# Fitting a nanobody to a Burkholderia DUF2844 protein

How can a binder cover exposed hydrophobic side chains while satisfying the polar groups around them? This site on the DUF2844 domain-containing protein of Burkholderia pyrrocinia mixes aliphatic and aromatic residues with charged ones across helices, strands and loops.

The target sequence is: MRISYLCRAAIIAVLAHASASHAHLGGNVSSVNTDQSVLRATRMTESAQRYTIHQMTLPRGTLVREYVSPAGVVFGVSWHGPVMPNLKQILGSYSTEAGNGAKAFREKYPGLGPVLVANSNLSMVTAGHMGGYVGHAFLRQSMPAGVTGRDIK

The starting nanobody is: QVQLQESGGGVVGPGGSLRLACAFSGRISGGFFIAWFRQTPGEERDFVAAIIVTSDIVSYGDFVEGRFTITRDNAKNTVNLQMNFLKPEDTADYYCAAINVSVNRPSYLYWGQGTQVTVSS

Predicted structure:
């Protein structure tokens, strides 16, 4: 169990230049440390029974959470806040699939507010507008037993 | 496969409030949410509000401007739309819809029968 006992407090990060390596869906937890500075985020870690949450607070207040399995895989991400996070960065190699799914959804349901993408592995919900963005994405095949999309919030 | 029943429509004066309810039952699979739409005669349906039942993420149409609130009551399997500060422009048939997004297949849009809201001056 990895626990931030002392405080559950945000880990304050020093701002740094952008790098090619990003904390992202499907990535390994060891790469998260190298990418915290790209988001200019403060970070704290929370352990639950079936996963670990790395919560990052972006400079303008949006919270991004990364959910990491015992196998060390980022199986889920969530965001909420006043500014849309860089979804290409947090979705990594899944960003193209998510974008294509979102486009297809909006063509089928024009004018509907939220967007849902669902396939055999990637699930994503995104909603909101300027000032109030919310969403999550997860990899069904990488989720620990007993974990559902409702846990990724 | 999802059954929907709206209630709570009626007649109210400008500035008044109404609370619509959408009772839902049936099998939930994949991504699932309940949405409210409204329609005036001769016009297309406008998005009002949605709640993603599996995550509790909510969204609103721009014209709502903070006047409506969508909530879920898990105990009663209902989704409610609290409508405040109603204007004559809000007069419409209000429809509850369920969207069930299936893995690897488009799934479908189920509609309720609608409930009339009339805001008369």
């Amino acid at each position: 169990m990895r626990i931030s006992y002392l405080c559950r407090a945000a880990i304050i990060a020093v701002l740094a230049h952008a790098s090619a390596s990003h904390a992202h869906l499907g990535g390994n937890v060891s790469s998260v440390n190298t990418d915290q500075s790209v988001l200019r985020a403060t970070r704290m870690t929370e352990s639950a029974q079936r996963y670990t949450i790395h919560q990052m607070t972006l400079p303008r207040g949006t919270l991004v959470r990364e959910y990491v399995s015992p196998a060390g895989v980022v199986f889920g991400v969530s965001w909420h806040g006043p500014v849309m996070p860089n979804l290409k960065q947090i979705l990594g190699s899944y960003s193209t699939e998510a974008g294509n799914g979102a486009k297809a959804f909006r063509e089928k349901y024009p004018g509907l507010g939220p967007v849902l993408v669902a396939n055999s592995n990637l699930s994503m919900v995104t909603a909101g507008h300027m000032g109030g963005y919310v969403g999550h994405a997860f990899l069904r095949q990488s989720m620990p037993a007993g974990v559902t999309g409702r846990d990724i919030k | 496969q999802v059954q929907l029943q709206e209630s709570g429509g009626g007649v109210v004066g400008p500035g008044g409030s109404l609370r619509l309810a959408c009772a839902f039952s049936g099998r939930i699979s994949g991504g699932f949410f309940i949405a409210w739409f409204r329609q005036t005669p001769g016009e297309e349906r406008d998005f009002v509000a949605a709640i993603i039942v599996t995550s509790d993420i909510v969204s609103y149409g721009d014209f709502v401007e903070g006047r409506f609130t969508i909530t879920r009551d898990n105990a009663k399997n209902t989704v409610n739309l609290q409508m405040n500060f109603l204007k004559p422009e809000d007069t419409a048939d209000y429809y509850c819809a369920a969207i069930n997004v299936s893995v690897n297949r488009p799934s479908y849009l189920y509609w309720g029968q609608g409930t009339q809201v009339t805001v008369s001056s």

Every structure and binding outcome here is computed rather than measured. Numbering is sequential along each chain, not an antibody scheme. Each design edits the current lead, initially the starting nanobody.

## G31A+N104F+L109P

How does G31A+N104F+L109P affect binding? Unfavourably: predicted binding suffers. In the current lead, binder Leu109 rests against target Tyr109, while binder Gly31 and Asn104 make little contact. The variant cannot be placed reliably, so no single edit can be blamed.

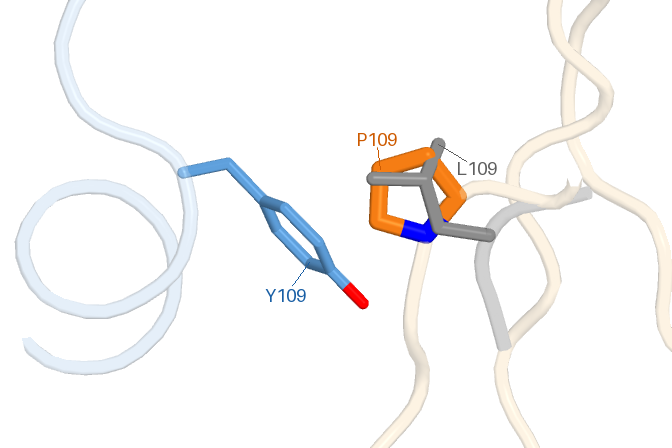
L109P is overlaid on the earlier pose near target Tyr109, with the old side chain gray, the new one orange and the target blue. These views use one predicted model apiece and draw its polar contacts as dashes; the description keeps to bonds found in a majority of the models.

## I57F+N104F

Does I57F+N104F bring a gain, a loss or no real change? A predicted loss. Binder Ile57 fits against target Val125, Val134 and Gly135. A phenyl ring may be too bulky there, but the new pose is uncertain and N104F could contribute.

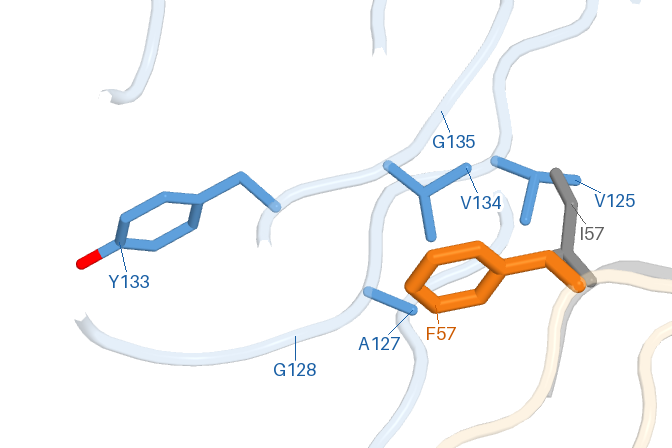
I57F is overlaid on the earlier pose near target Val125, Val134 and Gly135.

## V103N+Y108A

Is V103N+Y108A worth synthesizing for tighter binding? Likely yes: predicted binding improves greatly, making this the current lead. In the binder's CDR3 loop, Val103 leans on target Asn119, whereas its replacement forms a backbone-to-backbone hydrogen bond with target Ala118. Binder position 108 only grazes target Tyr109 either way.

Binder Val101 also gains contact with target Phe105 and Val117, and binder Ser55 with target His136. The loop seems to settle better along the target strand, though neither edit is tested alone.

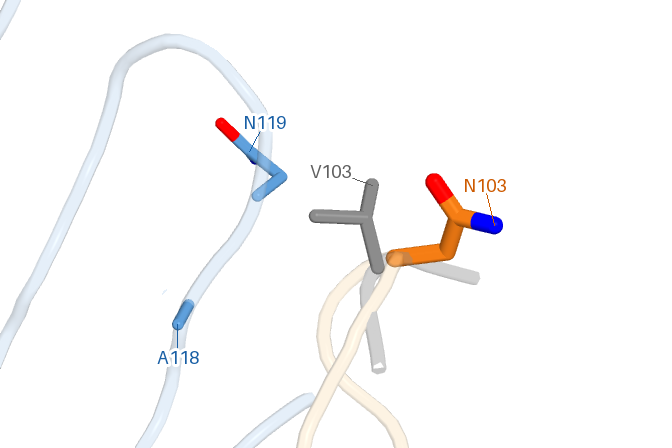
V103N appears near target Ala118 and Asn119, with the old binder overlaid on the new pose.

## S107L

What does S107L do to binding? It is predicted to weaken it greatly. Binder Ser107 has no stable target contact, and leucine merely brushes target Tyr109. Binder Ala108 even gains a backbone hydrogen bond to that tyrosine, so the contacts do not explain the drop.

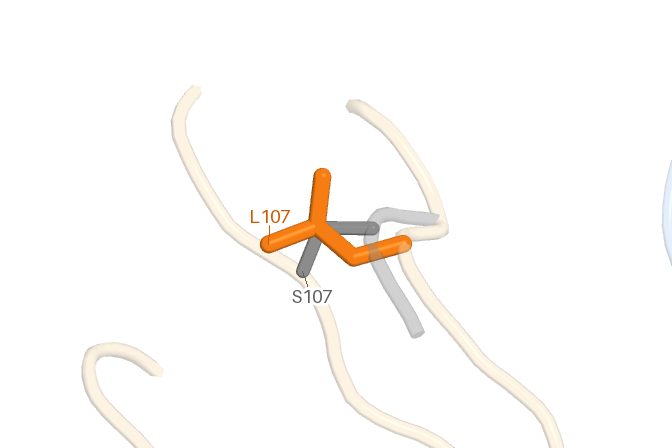
S107L is shown with no target residue close enough to draw.

## N104G+L109F

Say we introduce N104G+L109F: gain, loss or neither? A large predicted loss. In the current lead, binder Asn104 hydrogen-bonds to target Glu97 and Asn119, touches Val117 and pairs backbones with Ala118. Glycine removes the side chain and may loosen the loop, while L109F enlarges a residue facing target Tyr109. Without a dependable new pose, either could be responsible.

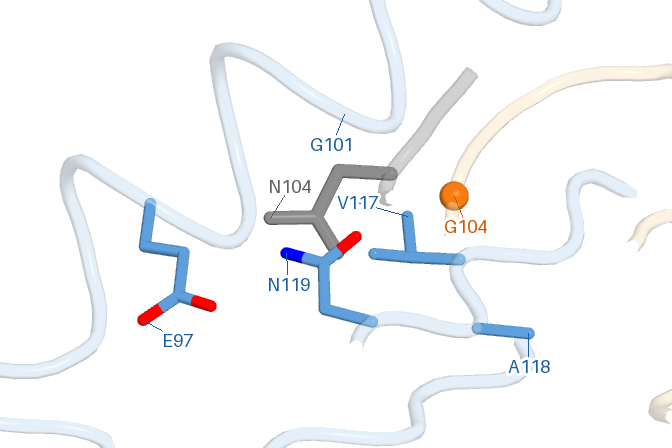
N104G appears with target Glu97, Val117, Ala118 and Asn119.

## F33L

Is F33L worth making for a tighter complex? No, it is predicted to bind worse. Binder Phe33 spans target Phe105, Leu112, Pro114 and Leu116. With leucine, the binder adopts a different pose in which this residue only skims target Val125 and Ala127. The ring appears to help orient this particular lead.

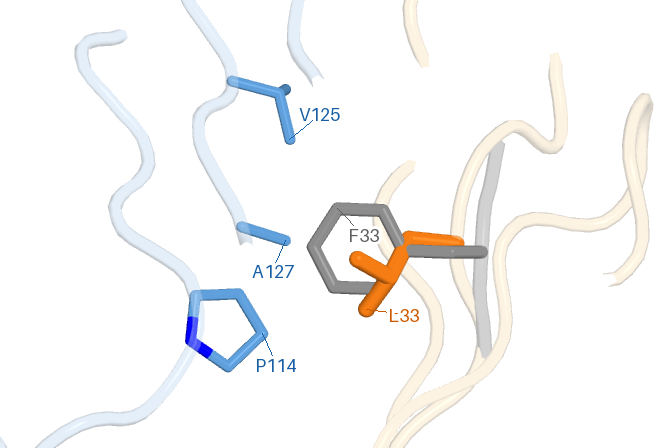
F33L appears near target Pro114, Val125 and Ala127, with the old binder overlaid on the new pose.

## T54I+R105Q

How does binding respond to T54I+R105Q? Very unfavourably, in the prediction. Binder Ile54 sits closer against target Gly149 and Arg150 than threonine does, but binder Gln105 gives up arginine's contact with target Ala104. The salt bridge from binder Asp56 to target Arg150 also disappears, along with contacts at target His136 and Val117. These losses plausibly outweigh the added packing.

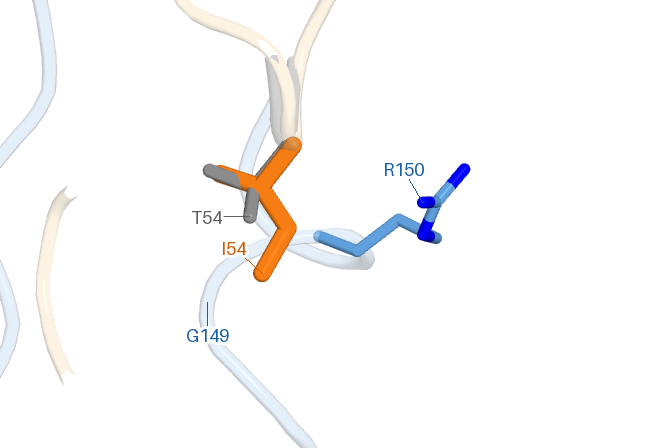
T54I appears near target Gly149 and Arg150, with the old binder overlaid on the new pose.

## V53E+P106M

Would V53E+P106M raise affinity, lower it or leave it alone? Modelled affinity falls. Binder Glu53 keeps a backbone hydrogen bond to target Arg150 and adds a salt bridge. Binder Met106, like proline, covers target Ala104, Phe105, Lys108 and Tyr109. However, CDR3 loses its hydrogen bond to target Glu97 and its packing against Val117, perhaps because proline helps shape the loop.

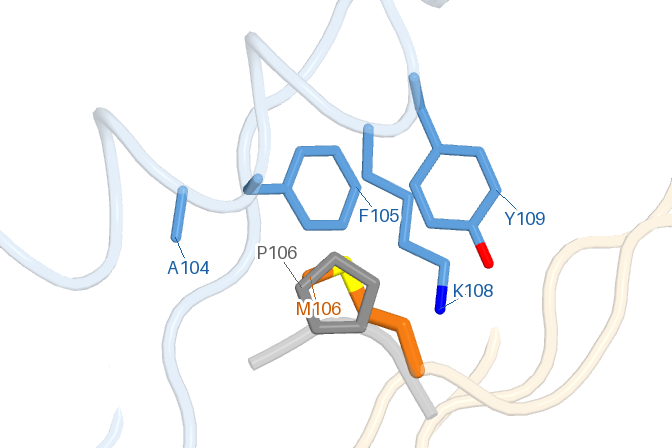
P106M appears with target Ala104, Phe105, Lys108 and Tyr109.

## S59R+N103Y

Does S59R+N103Y merit synthesis? No, it is expected to bind far worse. Small binder Ser59 lies against target Pro114, and binder Asn103 pairs backbones with target Ala118. Larger side chains might crowd either spot, but no reliable pose emerges to show it.

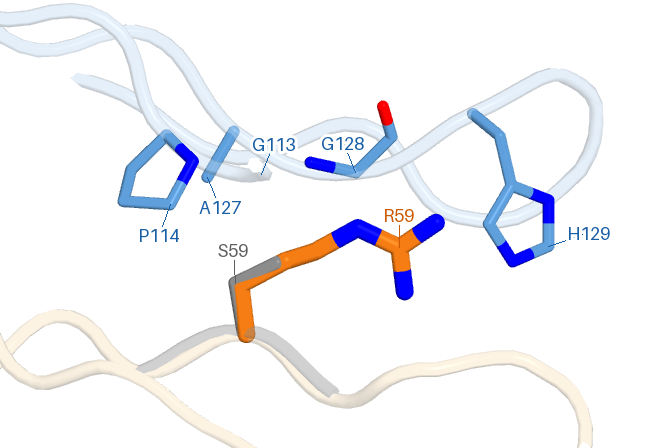
S59R is overlaid on the earlier pose near target Pro114, Ala127 and His129.

## D56Y+N104G

What is the effect of D56Y+N104G? Predicted binding suffers badly. The edits remove the binder Asp56 charge that pairs with target Arg150 and the binder Asn104 amide beside target Glu97 and Asn119. Weakening separate polar anchors together may explain why the complex has no convincing arrangement.

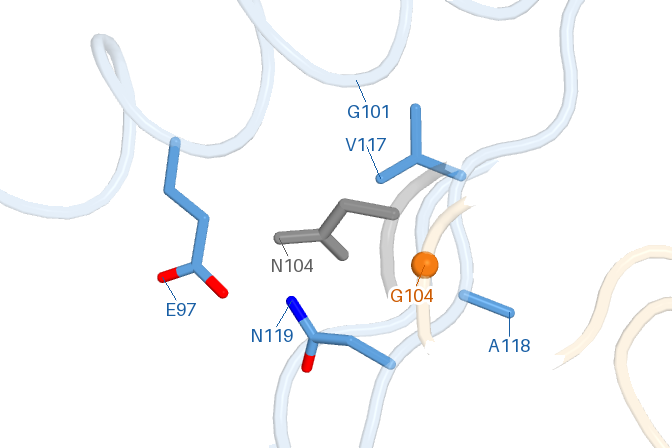
N104G is shown beside target Glu97, Val117, Ala118 and Asn119.

## A108F

With A108F, do we gain, lose or stay level? We lose heavily in predicted binding. Binder Ala108 scarcely reaches target Tyr109, and phenylalanine leaves the pose unresolved. Since the starting nanobody has tyrosine here, this suggests that an aromatic ring at this position hinders the loop's fit.

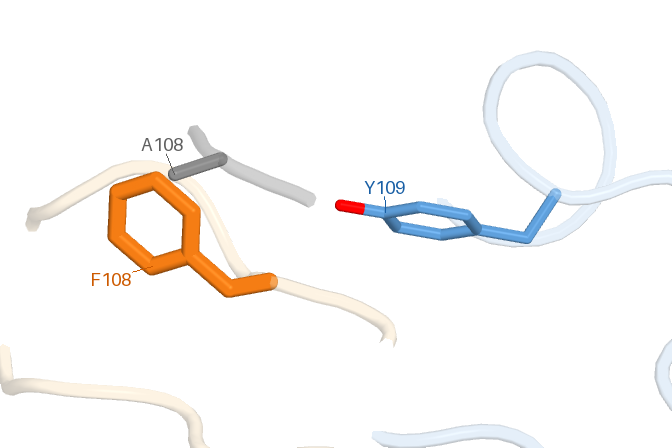
A108F appears beside target Tyr109.

## N103D+N104F

Should we make N103D+N104F for tighter binding? No, computed binding is much worse. Binder Phe104 contacts target Val117 and Ala118, but the hydrogen bonds of both original asparagines vanish, and binder Asp103 hardly meets the target. CDR2 also loses packing at target Pro114 and Val125, suggesting that the disturbance spreads.

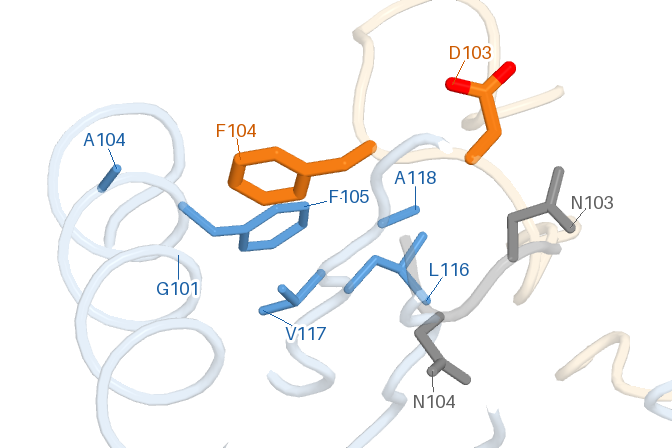
N103D+N104F appears near target Leu116, Val117 and Ala118, with the old binder overlaid on the new pose.

## T54E

How does T54E affect binding? Favourably: predicted binding improves, and this becomes the current lead. Binder Thr54 only brushes target Gly149 and Arg150. Glutamate lies against target Phe138, forms a salt bridge with Arg140 and pairs backbones with Arg150. Its length and negative charge appear to suit this basic patch, although binder Leu109 loses its packing against target Tyr109.

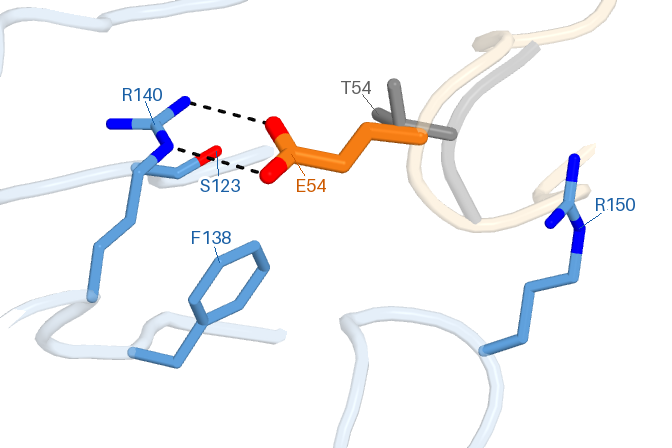
T54E appears with target Ser123, Phe138, Arg140 and Arg150.

## G31P+F33L+N104F

Say we add G31P+F33L+N104F: gain, loss or no real change? A predicted gain, and the design becomes the current lead. Binder Pro31 rests on target Ala118, which glycine only grazes. Binder Phe104 trades asparagine's side-chain hydrogen bonds for packing against target Glu97, Val117, Asn119 and Leu122, keeping the backbone bond to Ala118.

Binder Leu33 touches the old ring's partners only lightly, binder Asn103 loses its backbone bond, and binder Val101 leaves target Val117. Meanwhile, binder Ile99 gains target Phe105 and binder Leu109 regains target Tyr109. F33L and N104F both occur in earlier losing designs, so context seems to matter, and no edit earns the credit alone.

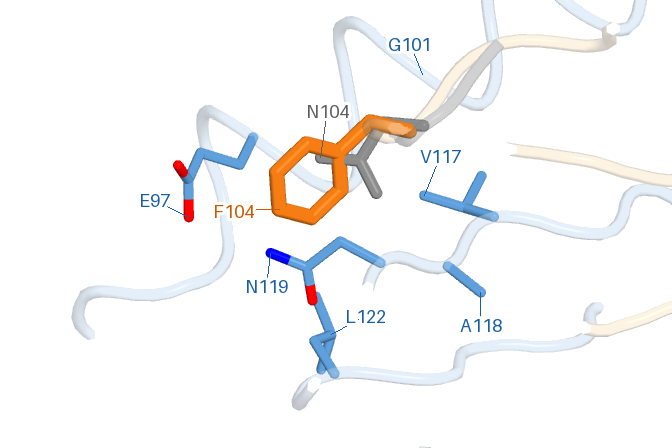
N104F appears with target Glu97, Val117, Ala118, Asn119 and Leu122.

## S102I+P106L

Is S102I+P106L worth synthesizing? Probably not: predicted binding is about unchanged, so the current lead stays. Binder position 102 remains peripheral, and binder Leu106 loses proline's contacts around the target helix. New contacts may compensate: binder Pro31 and Leu33 reach target Leu116, and binder Ser107 makes a backbone hydrogen bond to target Lys108.

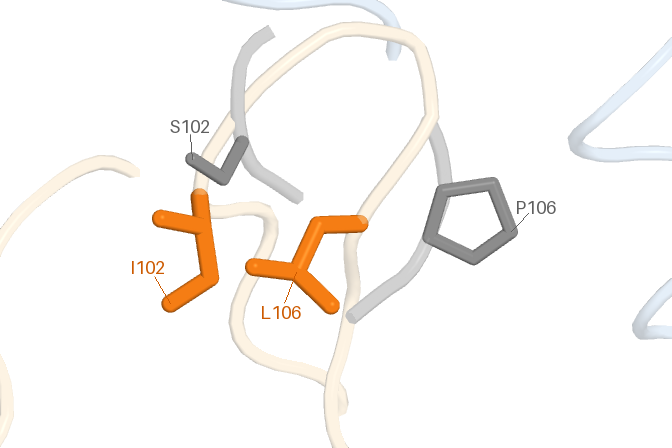
S102I+P106L is shown with the old binder overlaid on the new pose and no target residue close enough to draw.

## S55N+S102T

What does S55N+S102T do to binding? Predicted binding suffers. Binder Ser55 lightly touches target Val125, His136, Gly149 and Arg150, while asparagine settles against Gly149. Binder position 102 skims target Ala118 either way. These small shifts offer no clear explanation.

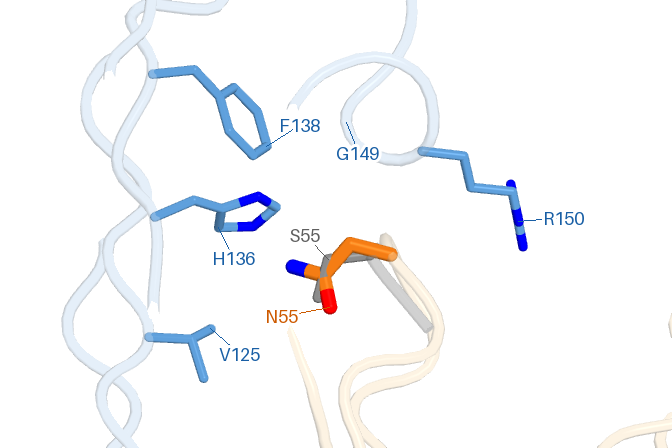
S55N appears with target Val125, His136, Gly149 and Arg150.

## What this target wants

The best design carries G31P+F33L+T54E+V103N+N104F+Y108A. It has a confidently modelled interface and is predicted to bind far better than the start.

Its sequence is: QVQLQESGGGVVGPGGSLRLACAFSGRISGPFLIAWFRQTPGEERDFVAAIIVESDIVSYGDFVEGRFTITRDNAKNTVNLQMNFLKPEDTADYYCAAINVSNFRPSALYWGQGTQVTVSS

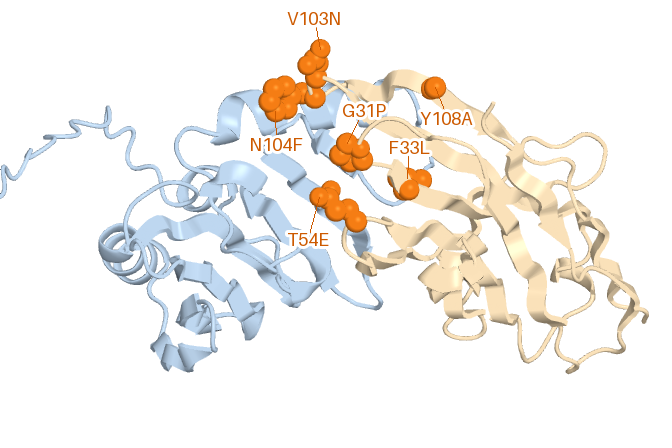
The final complex shows the target in pale blue, the binder in pale orange and the changed side chains as orange spheres.

The predictions favor hydrophobic cover over target Leu112, Pro114 and Val125, supplied by binder Phe37, Phe47, Ala50, Ile52 and Ile57. Binder Ile99, Val101, Pro106 and Leu109 extend that cover across target Phe105 and Tyr109. At the basic patch, they favor acidic side chains, with binder Glu54 pairing with target Arg140 and binder Asp56 beside target Arg150.

They also favor a backbone hydrogen bond from binder position 104 to target Ala118. Asparagine can provide it, as can phenylalanine in the design containing binder Pro31 and Leu33.

The predictions argue for keeping binder positions 107 and 108 small, avoiding leucine at the first and an aromatic ring at the second. Glycine at binder position 104 and extra bulk at 57 or 59 also look unfavourable, though that evidence comes only from combined edits.